A histidine on a loop, with a methionine beside it, was the most distinctive residue of this binding site. The target was a T9SS type A sorting domain-containing protein from Nonlabens, and the binder was a helical minibinder of 93 residues.

Target sequence: MTTASTGEATDSSIRLYPNPAHKFIKITANNPIKSVSITEMHGRMISQTQFTGISNEQRVELAQLVSGIYFVTVKSDVGEKVEKLIVH

Starting binder: QQTLEEAINDFVELYGEIRYADSDAPPSPESLRRRIERALDEDRRSGGYPISEYERKLEEVKRKARREPKSVYYEQIRMLEAFIRILRAAERQ

Backbone model:
């Protein structure tokens, strides 16, 4: 773990699967996951979830999303990661 | 000056490039066009985000890309720029 996290540093341990996804994704990391936000293809945020527990694994439901491209920002205690998510 | 139809066509092409780079079964371009047109229409009718909000998000992603170049940031940048062009063309209508 680095000592210079600014919230913009990449947490490369963050993984998000499956991708493509249908009804849900799982997110894993080496550090507790603080939040997940989902942005539509054109930049509008459609959801943001804050997690109150201390868990390195979270599940995010996608049932309300139409198929398409989404950008998912995952924040952990040490940084963040943005992933392109394809929803069926 | 880019027309609204040209800006939408550019967005549809970009979306297909980003979405289907690795895919065997893309959805139709027409369904993509309808989704984009619906998003624009909802944004204009519902008092959605002003263009300045999209521009602020664009600058945020550009800052991240300058610090740490990643392909996902450039994909976000291209999508945001393309949608801002749609919004600007729509204002001129």
């Amino acid at each position: 773990m680095t000592t210079a996290s600014t919230g913009e540093a990449t947490d490369s341990s963050i993984r998000l699967y499956p991708n493509p996804a249908h009804k849900f994704i799982k997110i894993t990391a080496n550090n507790p996951i603080k939040s997940v936000s989902i942005t539509e293809m054109h930049g509008r945020m459609i959801s943001q979830t804050q997690f109150t527990g201390i868990s390195n694994e979270q599940r995010v439901e996608l049932a309300q999303l139409v198929s398409g491209i989404y950008f998912v920002t995952v924040k952990s205690d040490v940084g963040e990661k943005v992933e392109k998510l394809i929803v069926h | 000056q880019q027309t609204l139809e040209e800006a939408i066509n550019d967005f549809v092409e970009l979306y297909g490039e980003i979405r289907y780079a690795d895919s065997d079964a893309p959805p139709s371009p027409e369904s993509l066009r309808r989704r984009i047109e619906r998003a624009l229409d909802e944004d204009r009718r519902s008092g959605g985000y002003p263009i300045s909000e999209y521009e602020r998000k664009l600058e945020e992603v550009k800052r991240k890309a300058r610090r740490e170049p990643k392909s996902v940031y450039y994909e976000q940048i291209r999508m945001l720029e393309a949608f801002i062009r749609i919004l600007r063309a729509a204002e001129r209508q």

Every structure and binding outcome here came from computation, not from experiment.

In the starting model, that histidine, H42, lay against binder residues F11, A39, Y54 and F83, while the target's M41 met binder residues F11, Y15 and M79. Nearby, the target's strands presented I69 to the binder's first helix, and F71 and V82 to its fourth. Salt bridges reached the target's E8, R44, E80 and K84. Each round made replacements in the best binder so far, called the working design, and was judged against it.

## Round 1: positions 15 and 46

The replacements were Y to F at position 15 and S to Y at position 46. Predicted affinity for the target worsened greatly, and neither was kept.

Binder Y15 had packed against target M41 and I69 and hydrogen-bonded to the backbone of I69. Phenylalanine lacks the hydroxyl needed for that bond. Binder S46 had only grazed target R44, and tyrosine added considerable bulk there. The variant could not be placed reliably on the target, and either change could have been responsible.

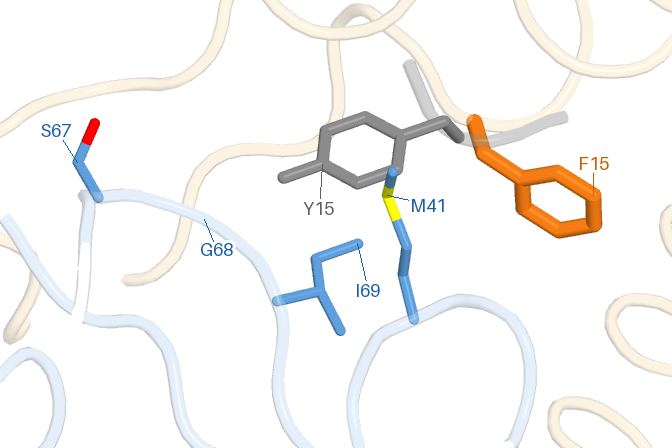
Y to F at position 15, overlaid on the earlier pose near target M41, S67, G68 and I69, with the old side chain gray, the new one orange and target residues blue. These views use one predicted model apiece and draw its polar contacts as dashes; the text counts only contacts that most of the models share.

## Round 2: positions 57 and 72

With K to R at position 57 and V to I at position 72, the variant was expected to bind more weakly than the working design, which stayed in place.

Binder K57 had no stable contact, and arginine only brushed target G43. At position 72, isoleucine still met target F71 and V82 but traded E83 for K84. Its binder neighbors Y73 and E75 lost their packing against target V82 and F71, respectively. The larger side chain may have crowded this patch, although its effect was not isolated.

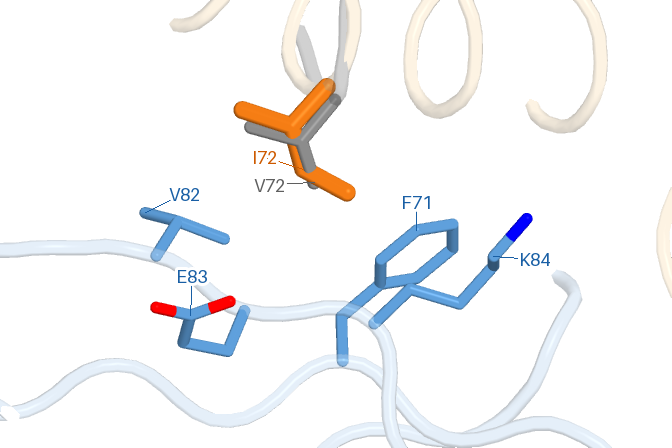
V to I at position 72, with target F71, V82, E83 and K84.

## Round 3: positions 11 and 83

The variant with F to I at position 11 and F to S at position 83 was predicted to be a much weaker binder, and was discarded.

Both phenylalanines had rested against target H42, and binder F11 also reached target M41. Aromatic rings offer broad surfaces to histidine and methionine, which isoleucine only partly replaces and serine hardly at all. No dependable bound arrangement emerged. Lost packing around this loop was a plausible cause, though the two replacements could not be separated.

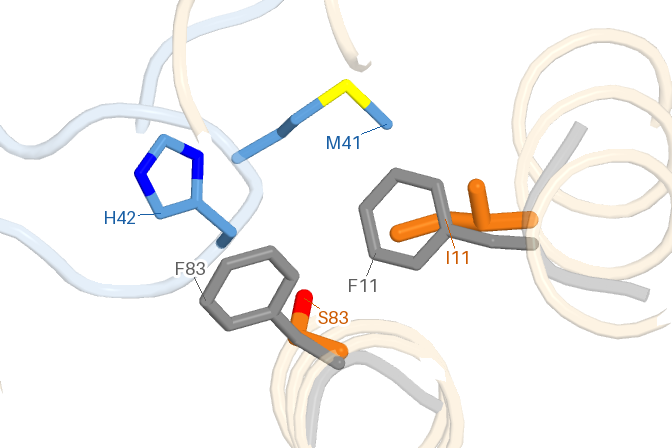
F to I at position 11 and F to S at position 83, beside target M41 and H42.

## Round 4: positions 11 and 64

Edited by F to E at position 11 and K to E at position 64, the binder was predicted to bind far less strongly. The working design stood.

The first replacement put a charge where a ring had covered target M41 and H42. The second reversed the charge of a lysine that had formed a salt bridge with target E80. The model settled on no clear complex, so the cost of burying a charge and the repulsion between acids both remained possible explanations.

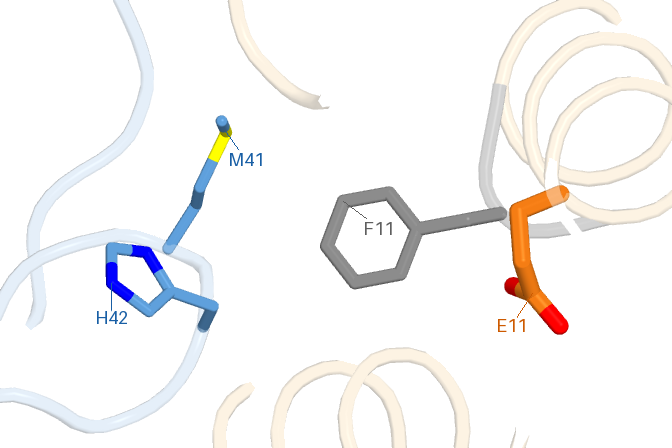
F to E at position 11, superimposed on the earlier pose with target M41 and H42.

## Round 5: positions 19 and 39

Modelling R to A at position 19 with A to I at position 39 suggested better binding, and both replacements entered the working design.

The partners stayed the same: binder position 19 packed against target I69, and position 39 against target H42. Isoleucine may have filled the space beside the histidine more fully, while alanine removed a long, charged side chain from a hydrophobic neighbor. Neither was tried alone, so the gain belonged to the pair.

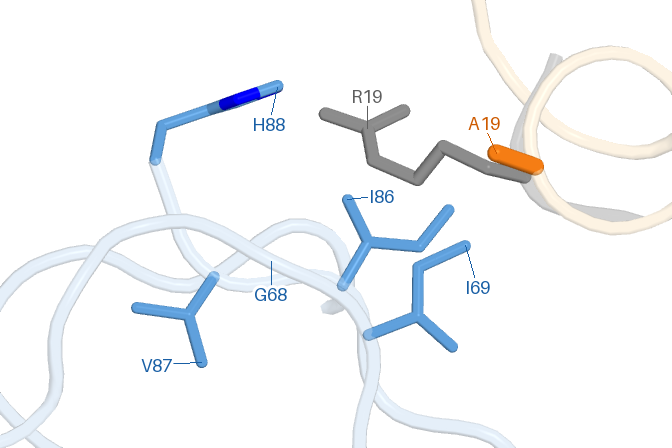
R to A at position 19, with target G68, I69, I86, V87 and H88.

## Round 6: position 70

K to S at position 70 had essentially no predicted effect on binding, and was not carried forward.

Binder K70, in the loop before the fourth helix, had made only glancing contact with target T10, and serine made no lasting contact. Elsewhere, binder I18 gained packing against target I69, and binder M79 against target F71, without a net benefit. The lysine's charge appeared dispensable.

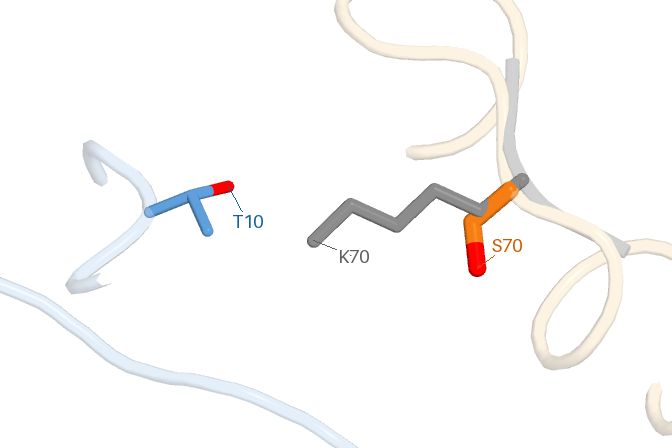
K to S at position 70, near target T10.

## Round 7: position 15

The replacement was Y to W at position 15. Computed affinity fell sharply, so tyrosine stayed.

Tryptophan still packed against target M41, but the hydrogen bond to the backbone of target I69 disappeared, as did packing between binder E75 and target F71. New salt bridges, from binder E42 to target R44 and binder R63 to target E8, did not compensate. Together with round 1, this suggested that an aromatic ring alone was insufficient and that the placement of tyrosine's hydroxyl mattered.

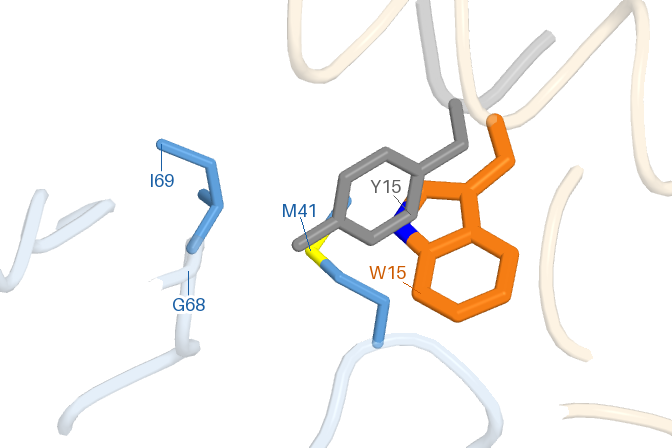
Y to W at position 15, with target M41, G68 and I69.

## Round 8: position 64

The variant with K to F at position 64 was expected to bind far more weakly than the working design, and was dropped.

Phenylalanine could not replace the salt bridge from this third-helix lysine to target E80, and the binder's placement became uncertain. Because this replacement stood alone, it implicated position 64 more directly than round 4 had. Both results fitted a need for positive charge opposite E80.

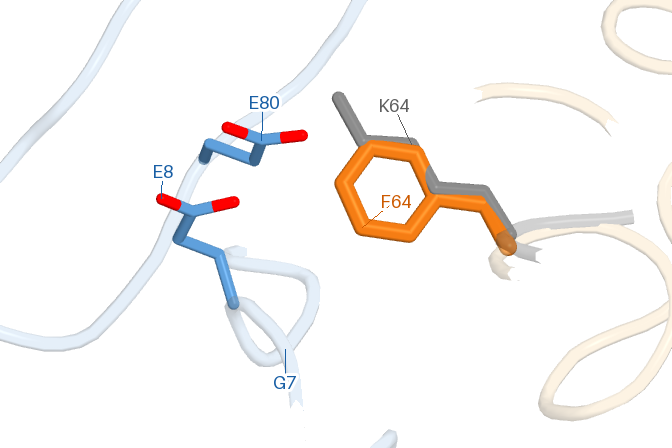
K to F at position 64, laid onto the earlier pose near target G7, E8 and E80.

## Round 9: positions 67 and 83

Set against the working design, the variant with R to K at position 67 and F to L at position 83 was a much weaker binder in the prediction. Neither change was retained.

Binder R67 had packed against target A4 in the working design, whereas lysine formed a salt bridge with target E8. Leucine at position 83 still touched target H42. These contacts did not explain so large a loss. A preference for an aromatic ring at position 83 would fit round 3 too, but that position was never changed alone.

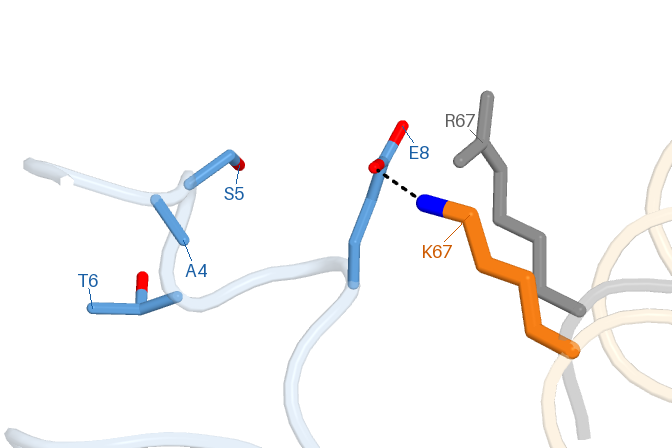
R to K at position 67, with target A4, S5, T6 and E8.

## Round 10: position 70

With K to H at position 70, the binder was predicted to bind less strongly, and the working design was unchanged.

Histidine lightly touched target V82 where lysine had skimmed target T10, and binder R63 gained a salt bridge to target E8. Nothing in these contacts clearly accounted for the decline.

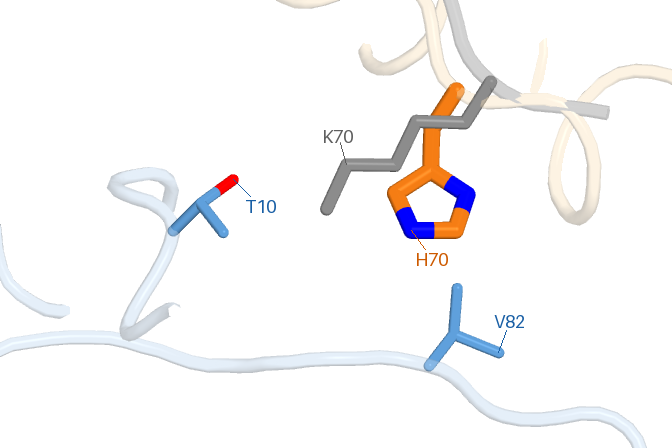
K to H at position 70, with target T10 and V82.

## Round 11: positions 75 and 76

Modelling E to W at position 75 with Q to Y at position 76 suggested poorer binding, and the pair was set aside.

Binder E75, on the fourth helix, had packed against target F71 and K84 and formed a salt bridge with the latter. Tryptophan scarcely reached either. Tyrosine at position 76 kept glutamine's contact with target F71 and added T39 and V82. Other packing was gained along the strands, but binder F11 lost target H42 and binder Y54 lost target G43. The missing salt bridge and loop contacts may have outweighed the additions.

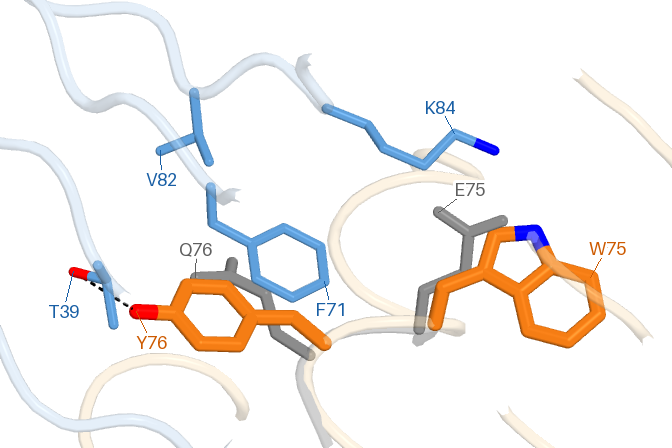
E to W at position 75 and Q to Y at position 76, with target T39, F71, V82 and K84.

## Round 12: position 72

V to T at position 72 was computed to be unfavorable for binding, so valine remained.

Threonine resembles valine in shape but carries a hydroxyl in place of a methyl group. Packing against target F71 and V82 faded to light contact with those residues and K84. With round 2, this suggested that the patch suited a side chain both compact and nonpolar.

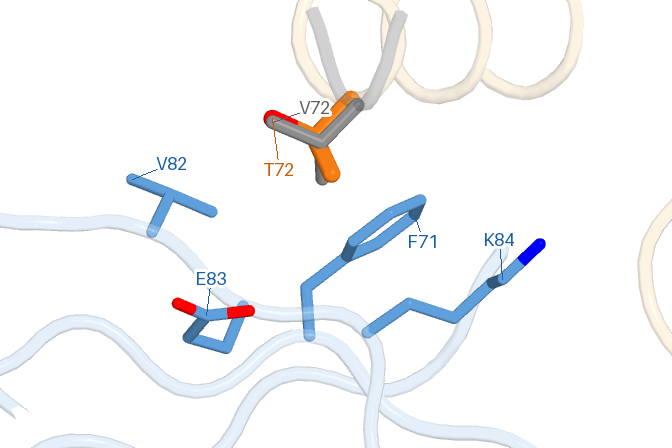
V to T at position 72, beside target F71, V82, E83 and K84.

## Round 13: position 70

The replacement was K to L at position 70. Predicted affinity improved, and leucine joined the working design.

Like lysine, leucine only grazed target T10, but nearby binder E68 gained packing against target A9 and T10. Removing the charge was not a sufficient explanation, since serine had been neutral and histidine unfavorable. Leucine may instead have helped the binder's loop settle against the target.

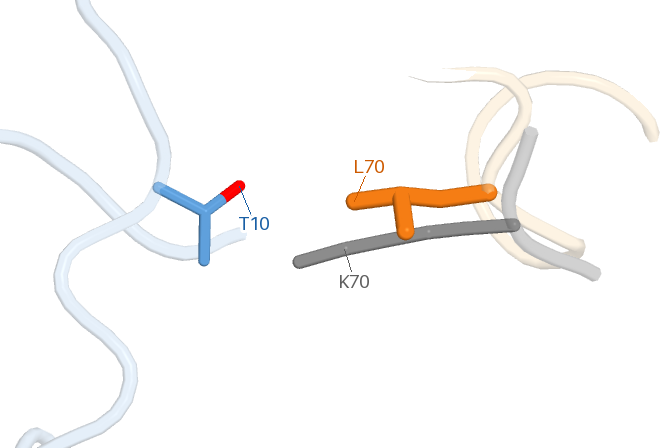
K to L at position 70, near target T10.

## Round 14: position 43

The variant with D to M at position 43 was expected to bind more tightly, and it became the working design.

Binder D43, on the second helix, had a hydrogen bond to target H42 and a salt bridge to target R44, yet methionine held no persistent contact. Elsewhere, binder F11 gained packing against target M41, binder Y15 and I18 gained target I69, and binder E42 no longer sat close to the like-charged target E40. Binder I18 lost target M41, and binder E68 lost target A9. The benefit was probably indirect, perhaps a small reseating of the binder that was worth more than the polar contacts it cost.

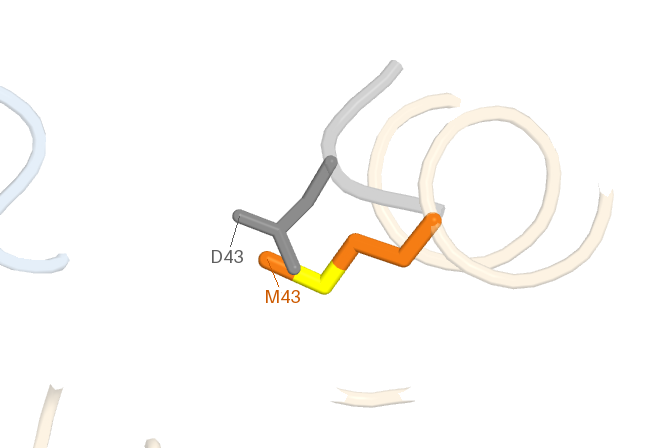
D to M at position 43, with the old binder laid onto the new pose and no target residue close enough to draw.

## Round 15: position 68

The variant with E to A at position 68 was predicted to be a roughly equivalent binder, so glutamate was kept.

Binder E68 had packed against target T10 and hydrogen-bonded to its side chain and backbone, while alanine barely reached it. Those bonds apparently added little, perhaps because polar groups can bond about as well to water.

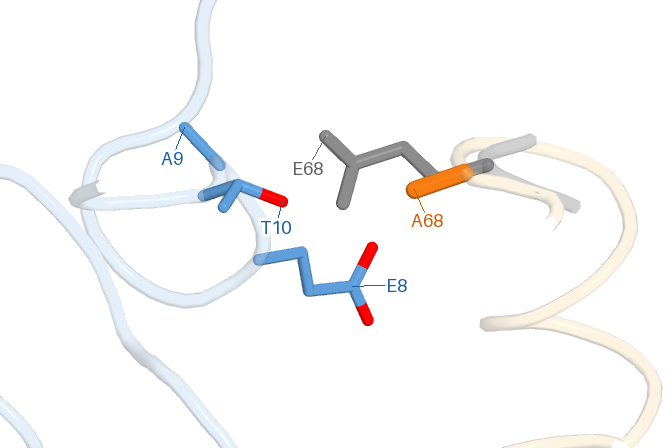
E to A at position 68, with target E8, A9 and T10.

## Round 16: position 63

Edited by R to K at position 63, the binder was expected to bind about as strongly as before, and arginine stayed.

The salt bridge from binder R63 to target E8 gave way to packing between lysine and target T6. Either the new contact compensated or this bridge contributed little.

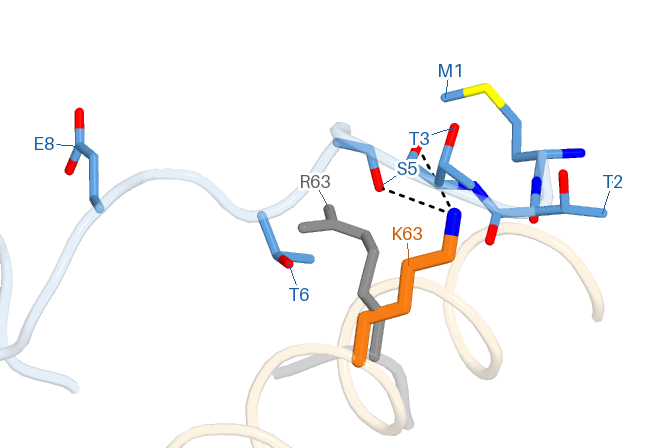
R to K at position 63, with target residues including S5, T6 and E8.

## What the predictions favored

The best design carried R to A at position 19, A to I at position 39, D to M at position 43 and K to L at position 70. It was predicted to bind far better than the starting binder, with a confidently modelled interface.

Final binder: QQTLEEAINDFVELYGEIAYADSDAPPSPESLRRRIERILDEMRRSGGYPISEYERKLEEVKRKARREPLSVYYEQIRMLEAFIRILRAAERQ

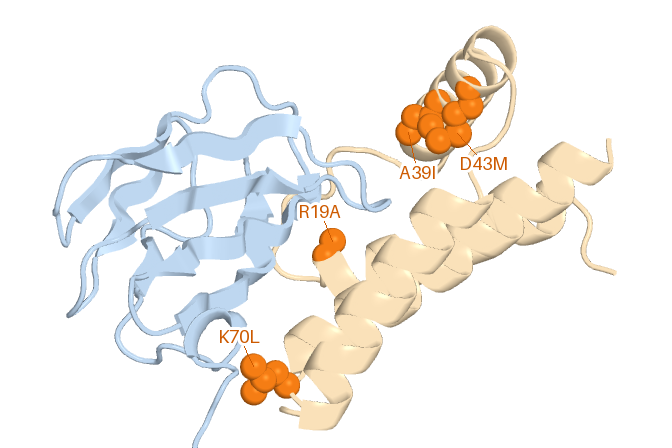
The whole final complex, with the target pale blue, the binder pale orange and the side chains that differ from the start as orange spheres.

The predictions favored a binder that surrounded target M41 and H42 with aromatic and nonpolar side chains, here F11, L32, I39, Y54, M79 and F83. They favored tyrosine at binder position 15, able both to pack and to bond to the backbone of target I69, with binder I18 and A19 alongside. Against target F71 and V82, the preferred residue at binder position 72 was valine. The best-supported charge was binder K64 opposite target E80, with less direct evidence for binder E75 opposite target K84. At the margins, leucine at binder position 70 and methionine at 43 seemed to help indirectly, while positions 63 and 68 tolerated the replacements tried.

The predictions argued against tryptophan at binder position 15, a polar residue at 72 and loss of the lysine at 64. On the evidence of paired replacements only, they also discouraged removing the rings at positions 11 and 83, dropping the hydroxyl at 15, or adding bulk at 72, 75 and 76.